The starting design is a nanobody modelled against a DUF3775 domain-containing protein from Pseudomonadota, where it sits across a patch of helices and loops. All structures and outcomes here are computed, and none has been measured in the lab.

Target sequence: MLDISNAKIAQVIMLSREGKMAEGQLHGFIANLNEDEQASLVAVMWIGREDFDPEDLAEAKRTALAEASAPTEEYLSNQPLLADYLESGLDALGVDVTEAEADVMRR

Starting nanobody: EVQLVESGGRLVRTGGSLRLSCAASGRTSSLAVVGWFRQAPGKEREVVAAIKSKSGKTWHADFVKGRFTISRDNAKNTVYLQMNSLKPEDTAVYYCAAERKFYSVDDFAYWGQGTQVTVSS

Predicted starting complex, target first:
């Protein structure tokens, strides 16, 4: 189970796709997430990159909490394919963020 | 621990084709993704294409979609970039790079030295 809302994941995806122009906003948004939200975000990215199978979400979250060696915002902001990994991870988990992405765009 | 060596870059005419190779050696089982990046003079480095080591699923940037294809030969530990319909704006140094599998929370840790592709008018 993800400890982060679909809307927040959609926001990260949108900021990541804006590239260099939104780098500070992406960094700040991730930094202001709580520890459980950050761990869920990392777990989704790893599932999208296929480091973990979607069935292993709980283990991925535990690993993200236990083995973080750098601030999550630093780690994720440096991933050039972050948005694509997150979308792939959500798809693998059966999570539809299309409505959440539309809501983010209306902001 | 992992070494990446690119080859195949050269001068080609507009509309031409070229295949780049990236030979990987060392602990290649530790890699999650292998990709191609490029950097043109005065521009930031950008990701061109990537392939997931586990599934072989591929990703291509929109600016090369339909023209470039990433592929791999697991027996040779080699990743390729087939480049068709080349344009002068494809002129760049092309880099092979790789991300490690999780259990090490590292960014792209491995980079080749790059291979120059020049597309003439």

Residues are numbered sequentially along each chain, without an antibody numbering scheme. The nanobody's first binding loop, CDR1, rests on target R49 and Y85. CDR2 reaches target G48, E50, D53, L81 and D84, while CDR3 meets R49, D51, F52, T63, P80 and Y85. The framework touches target K20, P80 and L81. Each design below mutates the incumbent, the best nanobody so far, and is compared with it.

## Design 1: position 59

Binder W59, in CDR2, lies against target L81 and D84 and hydrogen-bonds to D84. Is W to Y at position 59 better, worse or a tie?

Prediction: Far worse. No reliable pose emerges. Tyrosine may be unable to reproduce the broad ring surface and bonding geometry of tryptophan.

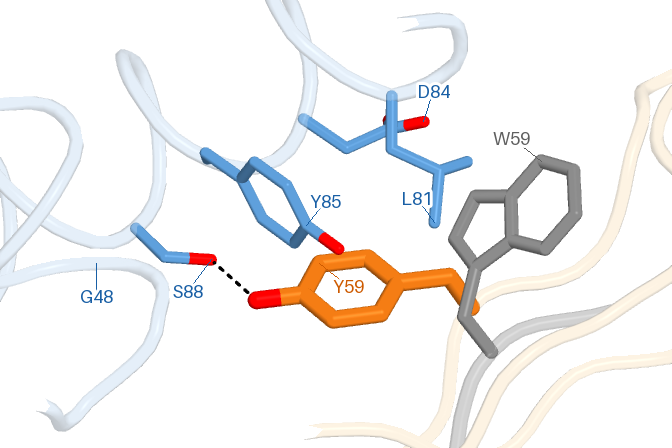
W to Y at position 59 near target L81 and D84, with the old side chain gray, the new orange and target residues blue. These views use one predicted model apiece and draw its polar contacts as dashes; the text follows the consensus of the predictions, so the two can differ.

## Design 2: positions 100, 102 and 108

In CDR3, R100 grazes target R49, F102 meets target D51 and F52, and F108 covers target P80. How do R to G at position 100, F to P at 102 and F to L at 108 change binding?

Prediction: They erode it severely. The pose is uncertain, and the blame cannot be assigned to one mutation.

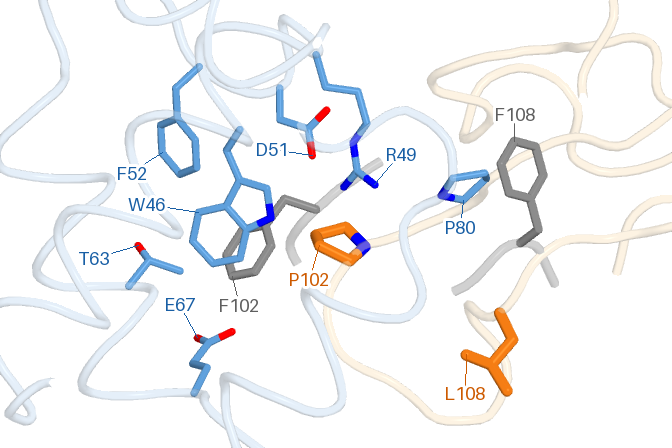
F to P at 102 and F to L at 108, overlaid on the earlier pose near target D51, F52 and P80.

## Design 3: position 107

Binder D107, in CDR3, only brushes target Y75, N78 and Q79. Would D to P at position 107 improve on the incumbent?

Prediction: Yes, an improvement, and it is carried forward. Proline settles against target N78, Q79 and P80. This uncharged stretch of loop may prefer a neutral neighbor to a carboxylate.

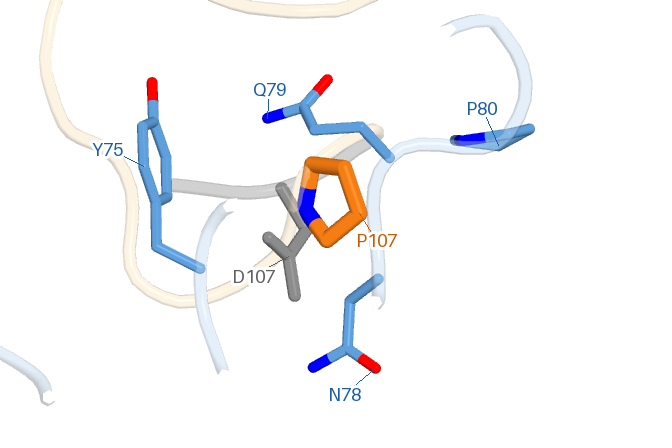
D to P at position 107 beside target N78, Q79 and P80.

## Design 4: position 102

Binder F102 leans on target D51 and F52, while its backbone hydrogen-bonds to R49, D51 and Y75. Does F to G at position 102 improve affinity?

Prediction: Yes, affinity improves, making this the incumbent. The backbone bonds to target R49 and D51 survive. Target D84 trades its bond with binder W59 for a salt bridge with binder K52. Glycine's flexibility probably lets CDR3 fit with less strain.

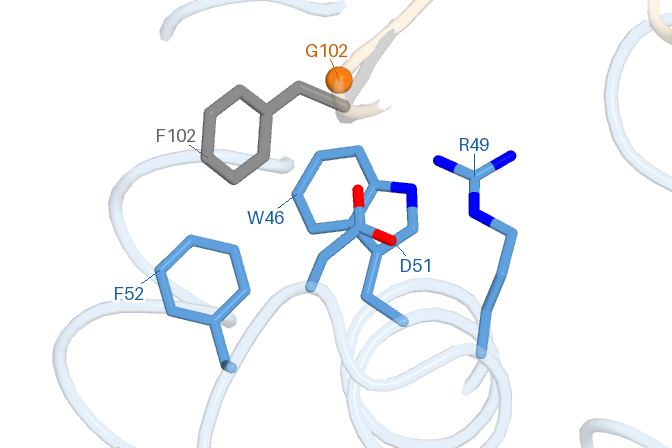
F to G at position 102 near target R49, D51 and F52.

## Design 5: position 99

Binder E99, in CDR3, forms a salt bridge with target R49 and a hydrogen bond with Y85. Is the binder improved by E to Y at position 99?

Prediction: It appears not; binding worsens sharply. Tyrosine touches target R49, P80 and Y85 and bonds to Q79, but these contacts apparently cannot replace the charge pair.

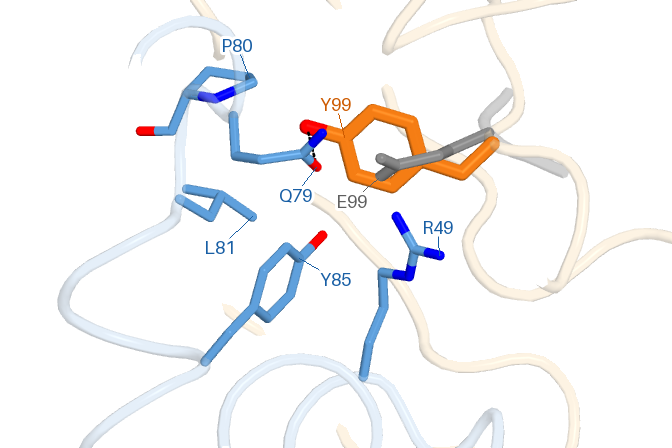
E to Y at position 99 among target R49, Q79, P80 and Y85.

## Design 6: position 101

Binder K101, in CDR3, makes only glancing contact with target R49 and D51. Does K to M at position 101 come out better, worse or tied?

Prediction: Far worse, with no dependable pose. Such faint contacts don't explain the drop, though lysine's charge may suit the acidic surroundings of target D51.

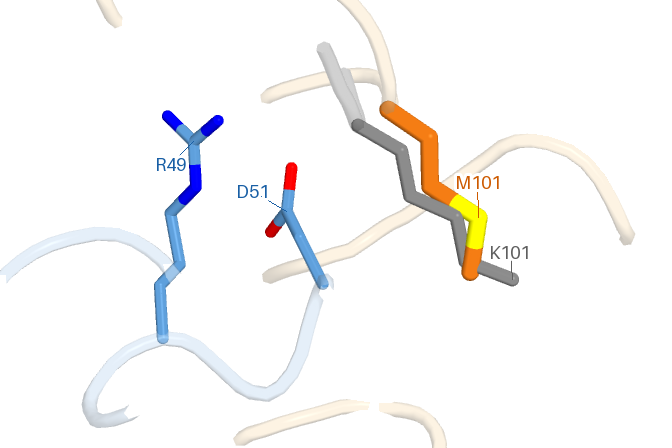
K to M at position 101, overlaid on the earlier pose near target R49 and D51.

## Design 7: position 103

Binder Y103, in CDR3, now nestles among target W46, E67, A68 and Y75. What does Y to R at position 103 do to binding?

Prediction: It leaves binding about as is, so tyrosine stays. Arginine keeps most of those neighbors and bonds to the backbone of target A70. Its long chain and flat tip plausibly stand in for the ring.

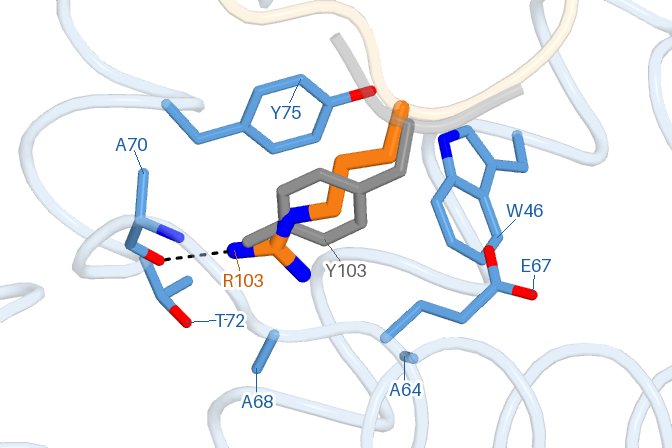
Y to R at position 103 among target W46, E67, A70 and Y75.

## Design 8: position 54

Binder K54, in CDR2, rests on target E50 and forms a salt bridge with D53. Would K to S at position 54 be a step up?

Prediction: No, it's a lateral change, and lysine stays. Serine loses the bridge and hardly reaches target E50, suggesting that this charge pair contributes little.

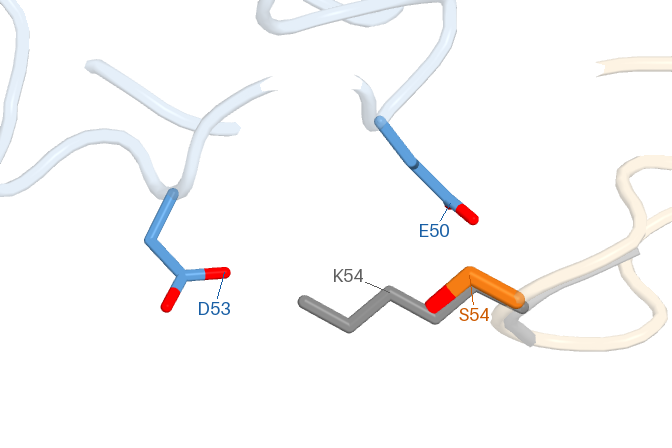
K to S at position 54 beside target E50 and D53.

## Design 9: positions 100, 106 and 108

Binder R100 skims target R49, binder D106 has no lasting contact, and binder F108 covers target P80 and L81. Does affinity rise with R to K at position 100, D to N at 106 and F to I at 108?

Prediction: Yes, affinity improves, and all three are kept. K100 bonds to target R49 through its backbone, N106 still lacks a steady partner, and I108 sits on target P80. Binder W59 regains its bond to target D84 as binder K52 loses its bridge. No single mutation can take the credit.

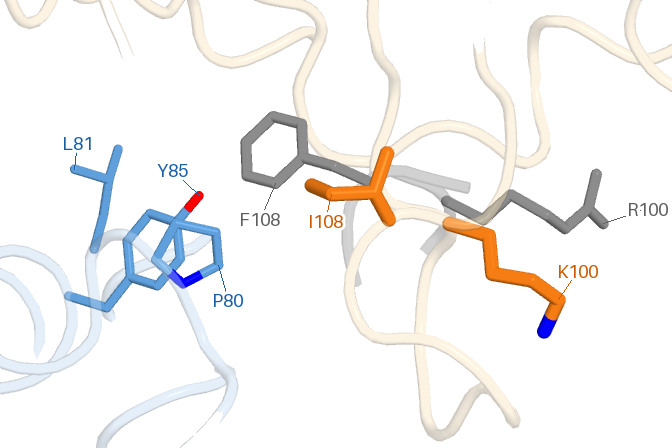
F to I at 108 and R to K at 100, with target P80, L81 and Y85.

## Design 10: position 102

The backbone of binder G102 hydrogen-bonds to target R49, D51 and Y75. Does G to P at position 102 improve the binder?

Prediction: It appears not; binding is far worse and the pose unresolved. Proline lacks a backbone NH and restricts the loop's shape, which likely disrupts these bonds.

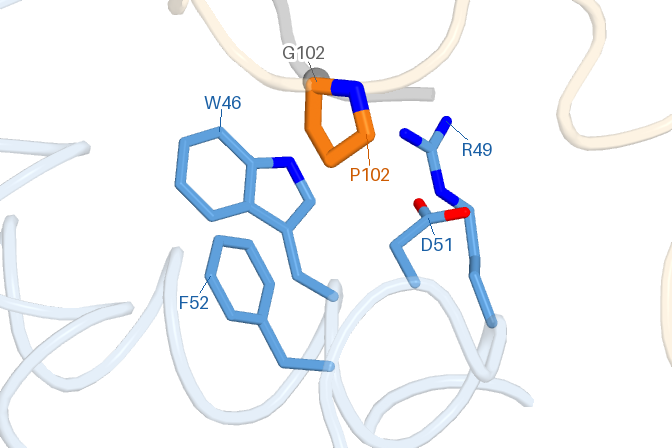
G to P at position 102 near target W46, R49 and D51.

## Design 11: position 99

Binder E99 still pairs with target R49 and bonds to Y85. How does E to A at position 99 rate: better, worse or a tie?

Prediction: Far worse, without a trustworthy pose. Both a large and a small neutral replacement do badly, pointing to the carboxylate as the important feature.

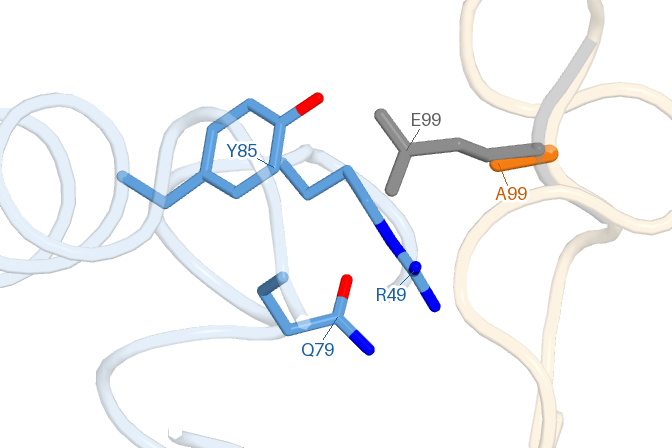
E to A at position 99, overlaid on the earlier pose near target R49 and Y85.

## Design 12: position 108

Binder I108 rests against target P80. How does I to Y at position 108 affect binding?

Prediction: It erodes binding. Tyrosine still touches target P80, but binder Y103 loses its hold on target V42 and A64. The larger side chain may nudge CDR3 out of place.

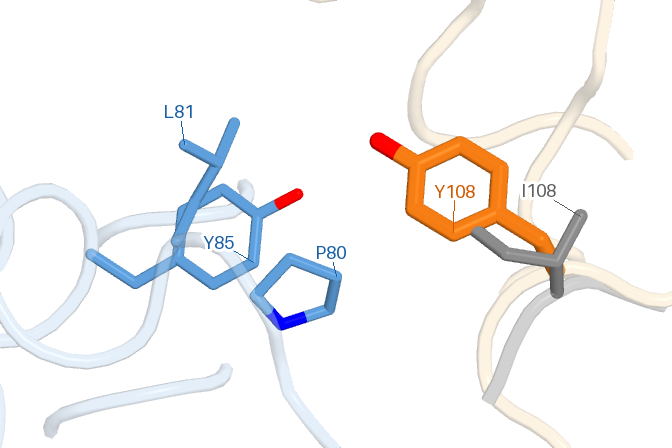
I to Y at position 108 beside target P80, L81 and Y85.

## Design 13: positions 32, 59 and 108

Binder A32, in CDR1, touches target R49, binder W59 meets target L81 and D84, and binder I108 meets target P80. Would A to K at position 32, W to V at 59 and I to W at 108 beat the incumbent?

Prediction: No, a major setback, with no clear pose. Repulsion from target R49, the lost ring at 59 and crowding at 108 could each contribute.

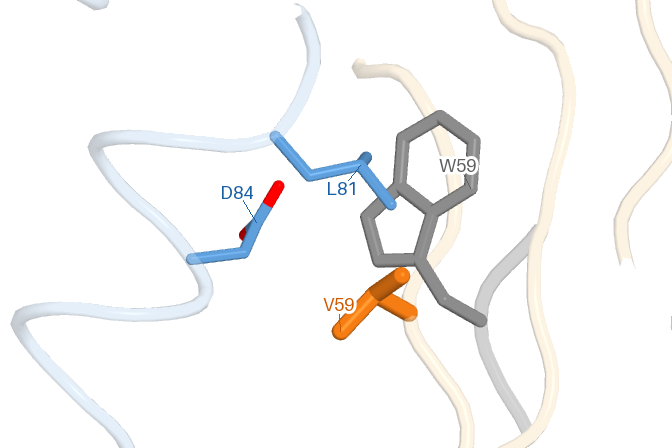
W to V at position 59 beside target L81 and D84.

## Design 14: position 52

Binder K52, in CDR2, lies along target E50 and hydrogen-bonds to S88 and the G48 backbone. Does K to R at position 52 raise affinity?

Prediction: No, affinity is about steady, and lysine remains. Arginine keeps those contacts, touches target Y85 and forms a salt bridge with D84. Binder W59 loses its own bond to that aspartate, perhaps cancelling the gain.

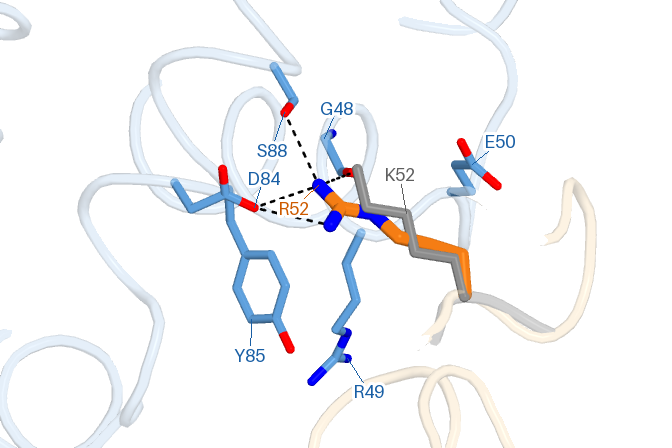
K to R at position 52 among target G48, E50, D84 and S88.

## Design 15: position 107

Binder P107 now leans on target N78. Is the nanobody improved by P to N at position 107?

Prediction: It appears not; little changes, and proline stays. Asparagine bonds to target Q79 and the N78 backbone, while binder I108 slips off target P80. The tie fits the idea that shedding aspartate's charge matters more than proline's rigidity.

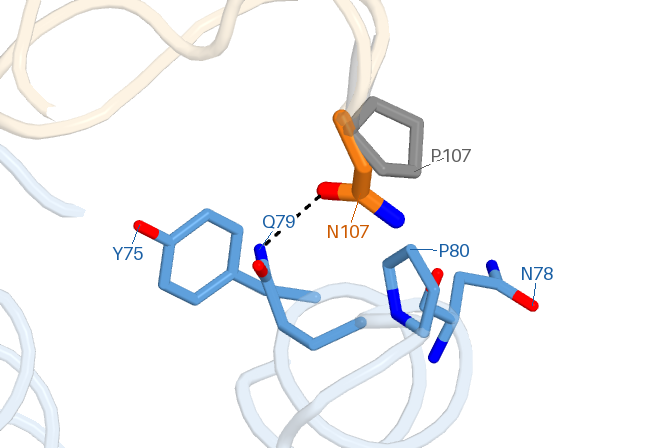
P to N at position 107 beside target N78, Q79 and P80.

## Design 16: positions 59, 103 and 107

Binder W59 covers target L81 and D84, binder Y103 fills the site around target W46 and Y75, and binder P107 meets target N78. Are W to S at position 59, Y to I at 103 and P to N at 107 together better, worse or a tie?

Prediction: Far worse, and the nanobody cannot be placed reliably. Since asparagine at 107 is tolerated alone, losing one or both aromatic rings is the likelier cause.

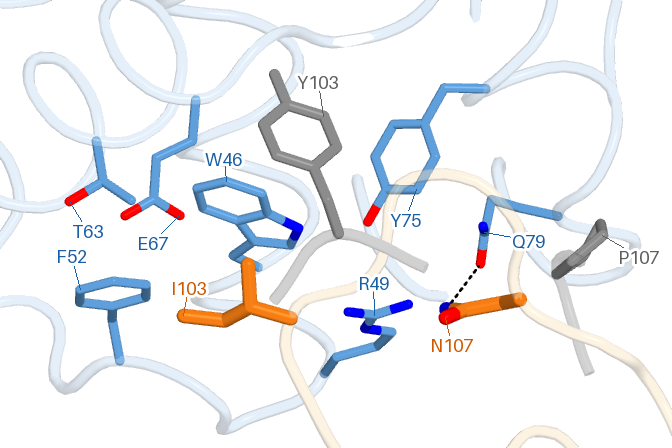
Y to I at 103 and P to N at 107 near target W46, Y75 and Q79.

## Design 17: position 33

Binder V33, in CDR1, sits against target R49 and Y85. What happens to binding with V to L at position 33?

Prediction: It weakens. Leucine keeps only target Y85, and binder K52 loses its bond to target S88 while gaining a bridge to E50. The longer side chain probably fits this spot less well.

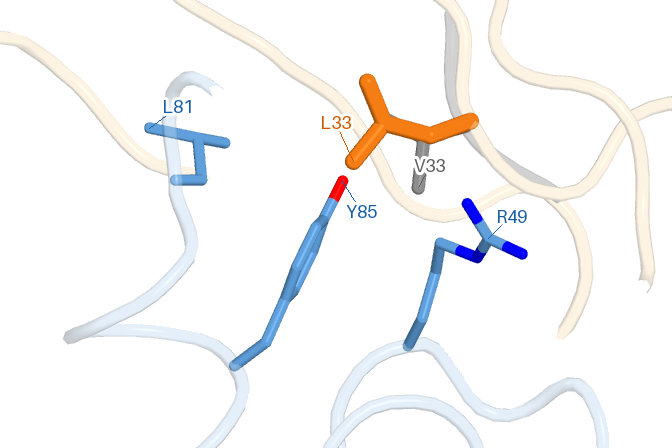
V to L at position 33 near target R49 and Y85.

## Design 18: positions 101, 103 and 108

Binder K101 now touches target D51, binder Y103 lies by target W46 and Y75, and binder I108 covers target P80. Would K to R at position 101, Y to G at 103 and I to E at 108 improve on the incumbent?

Prediction: No, a large setback. R101 and G103 only skim the target, and E108 finds no stable partner. Losing the ring and placing a charge by nonpolar target P80 are both plausible causes.

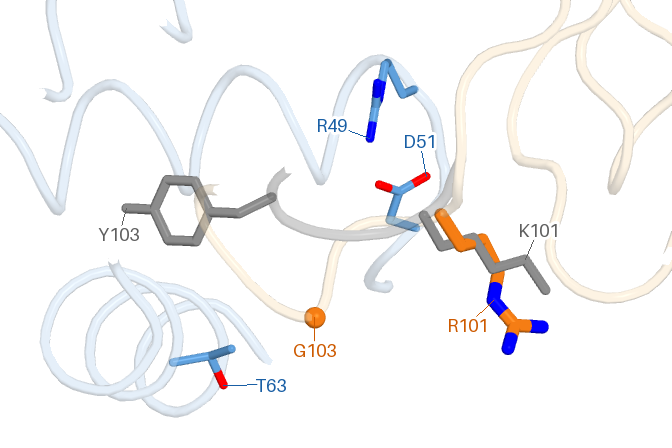
Y to G at 103 and K to R at 101 near target R49, D51 and T63, with the old binder overlaid on the new pose.

## Design 19: position 102

Binder G102 holds target R49, D51 and Y75 through its backbone. Does G to A at position 102 increase affinity?

Prediction: No, affinity drops. Those bonds persist, but binder Y103 loses contact with target V42 and its bond to A64. Even a methyl group seems enough to shift the neighboring ring.

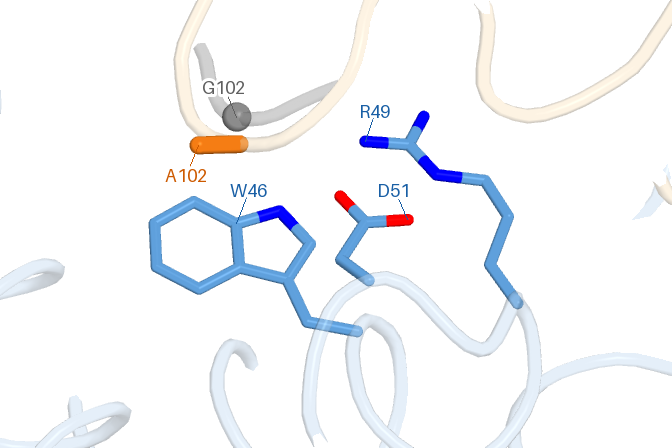
G to A at position 102 near target W46, R49 and D51.

## What this target wants

The best overall is design 9, predicted to bind far better than the start. It carries R to K at position 100, F to G at 102, D to N at 106, D to P at 107 and F to I at 108, all in CDR3.

Final nanobody: EVQLVESGGRLVRTGGSLRLSCAASGRTSSLAVVGWFRQAPGKEREVVAAIKSKSGKTWHADFVKGRFTISRDNAKNTVYLQMNSLKPEDTAVYYCAAEKKGYSVNPIAYWGQGTQVTVSS

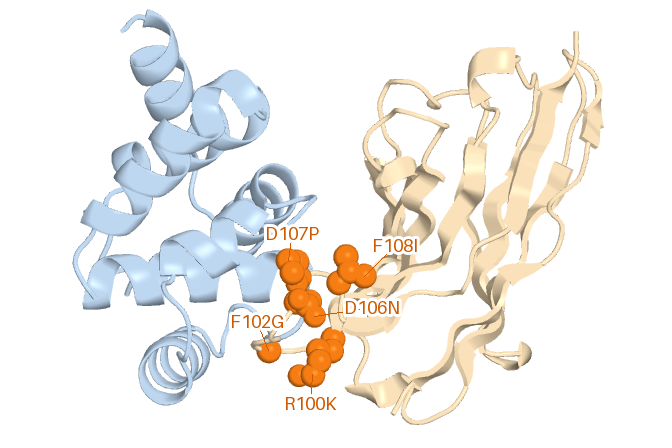
The final complex, with the target pale blue, the binder pale orange and side chains that differ from the start as orange spheres.

The predictions favor a binder built around target R49, with glutamate at 99 to pair with its charge, compact valine at 33 beside it, and glycine at 102 for backbone bonding. They also favor lysine at 101 near target D51 and tryptophan at 59 over target L81 and D84. Binder position 103 suits a large side chain, tyrosine or arginine, against target W46 and Y75. Position 107 suits neutral proline or asparagine, and at 108 isoleucine does better than tyrosine on target P80.

Arginine at binder position 52 and serine at 54 are tolerated without predicted gain. The predictions argue against removing the charge at 99 or 101, shrinking the ring at 59, lengthening the side chain at 33, or adding any side chain at 102.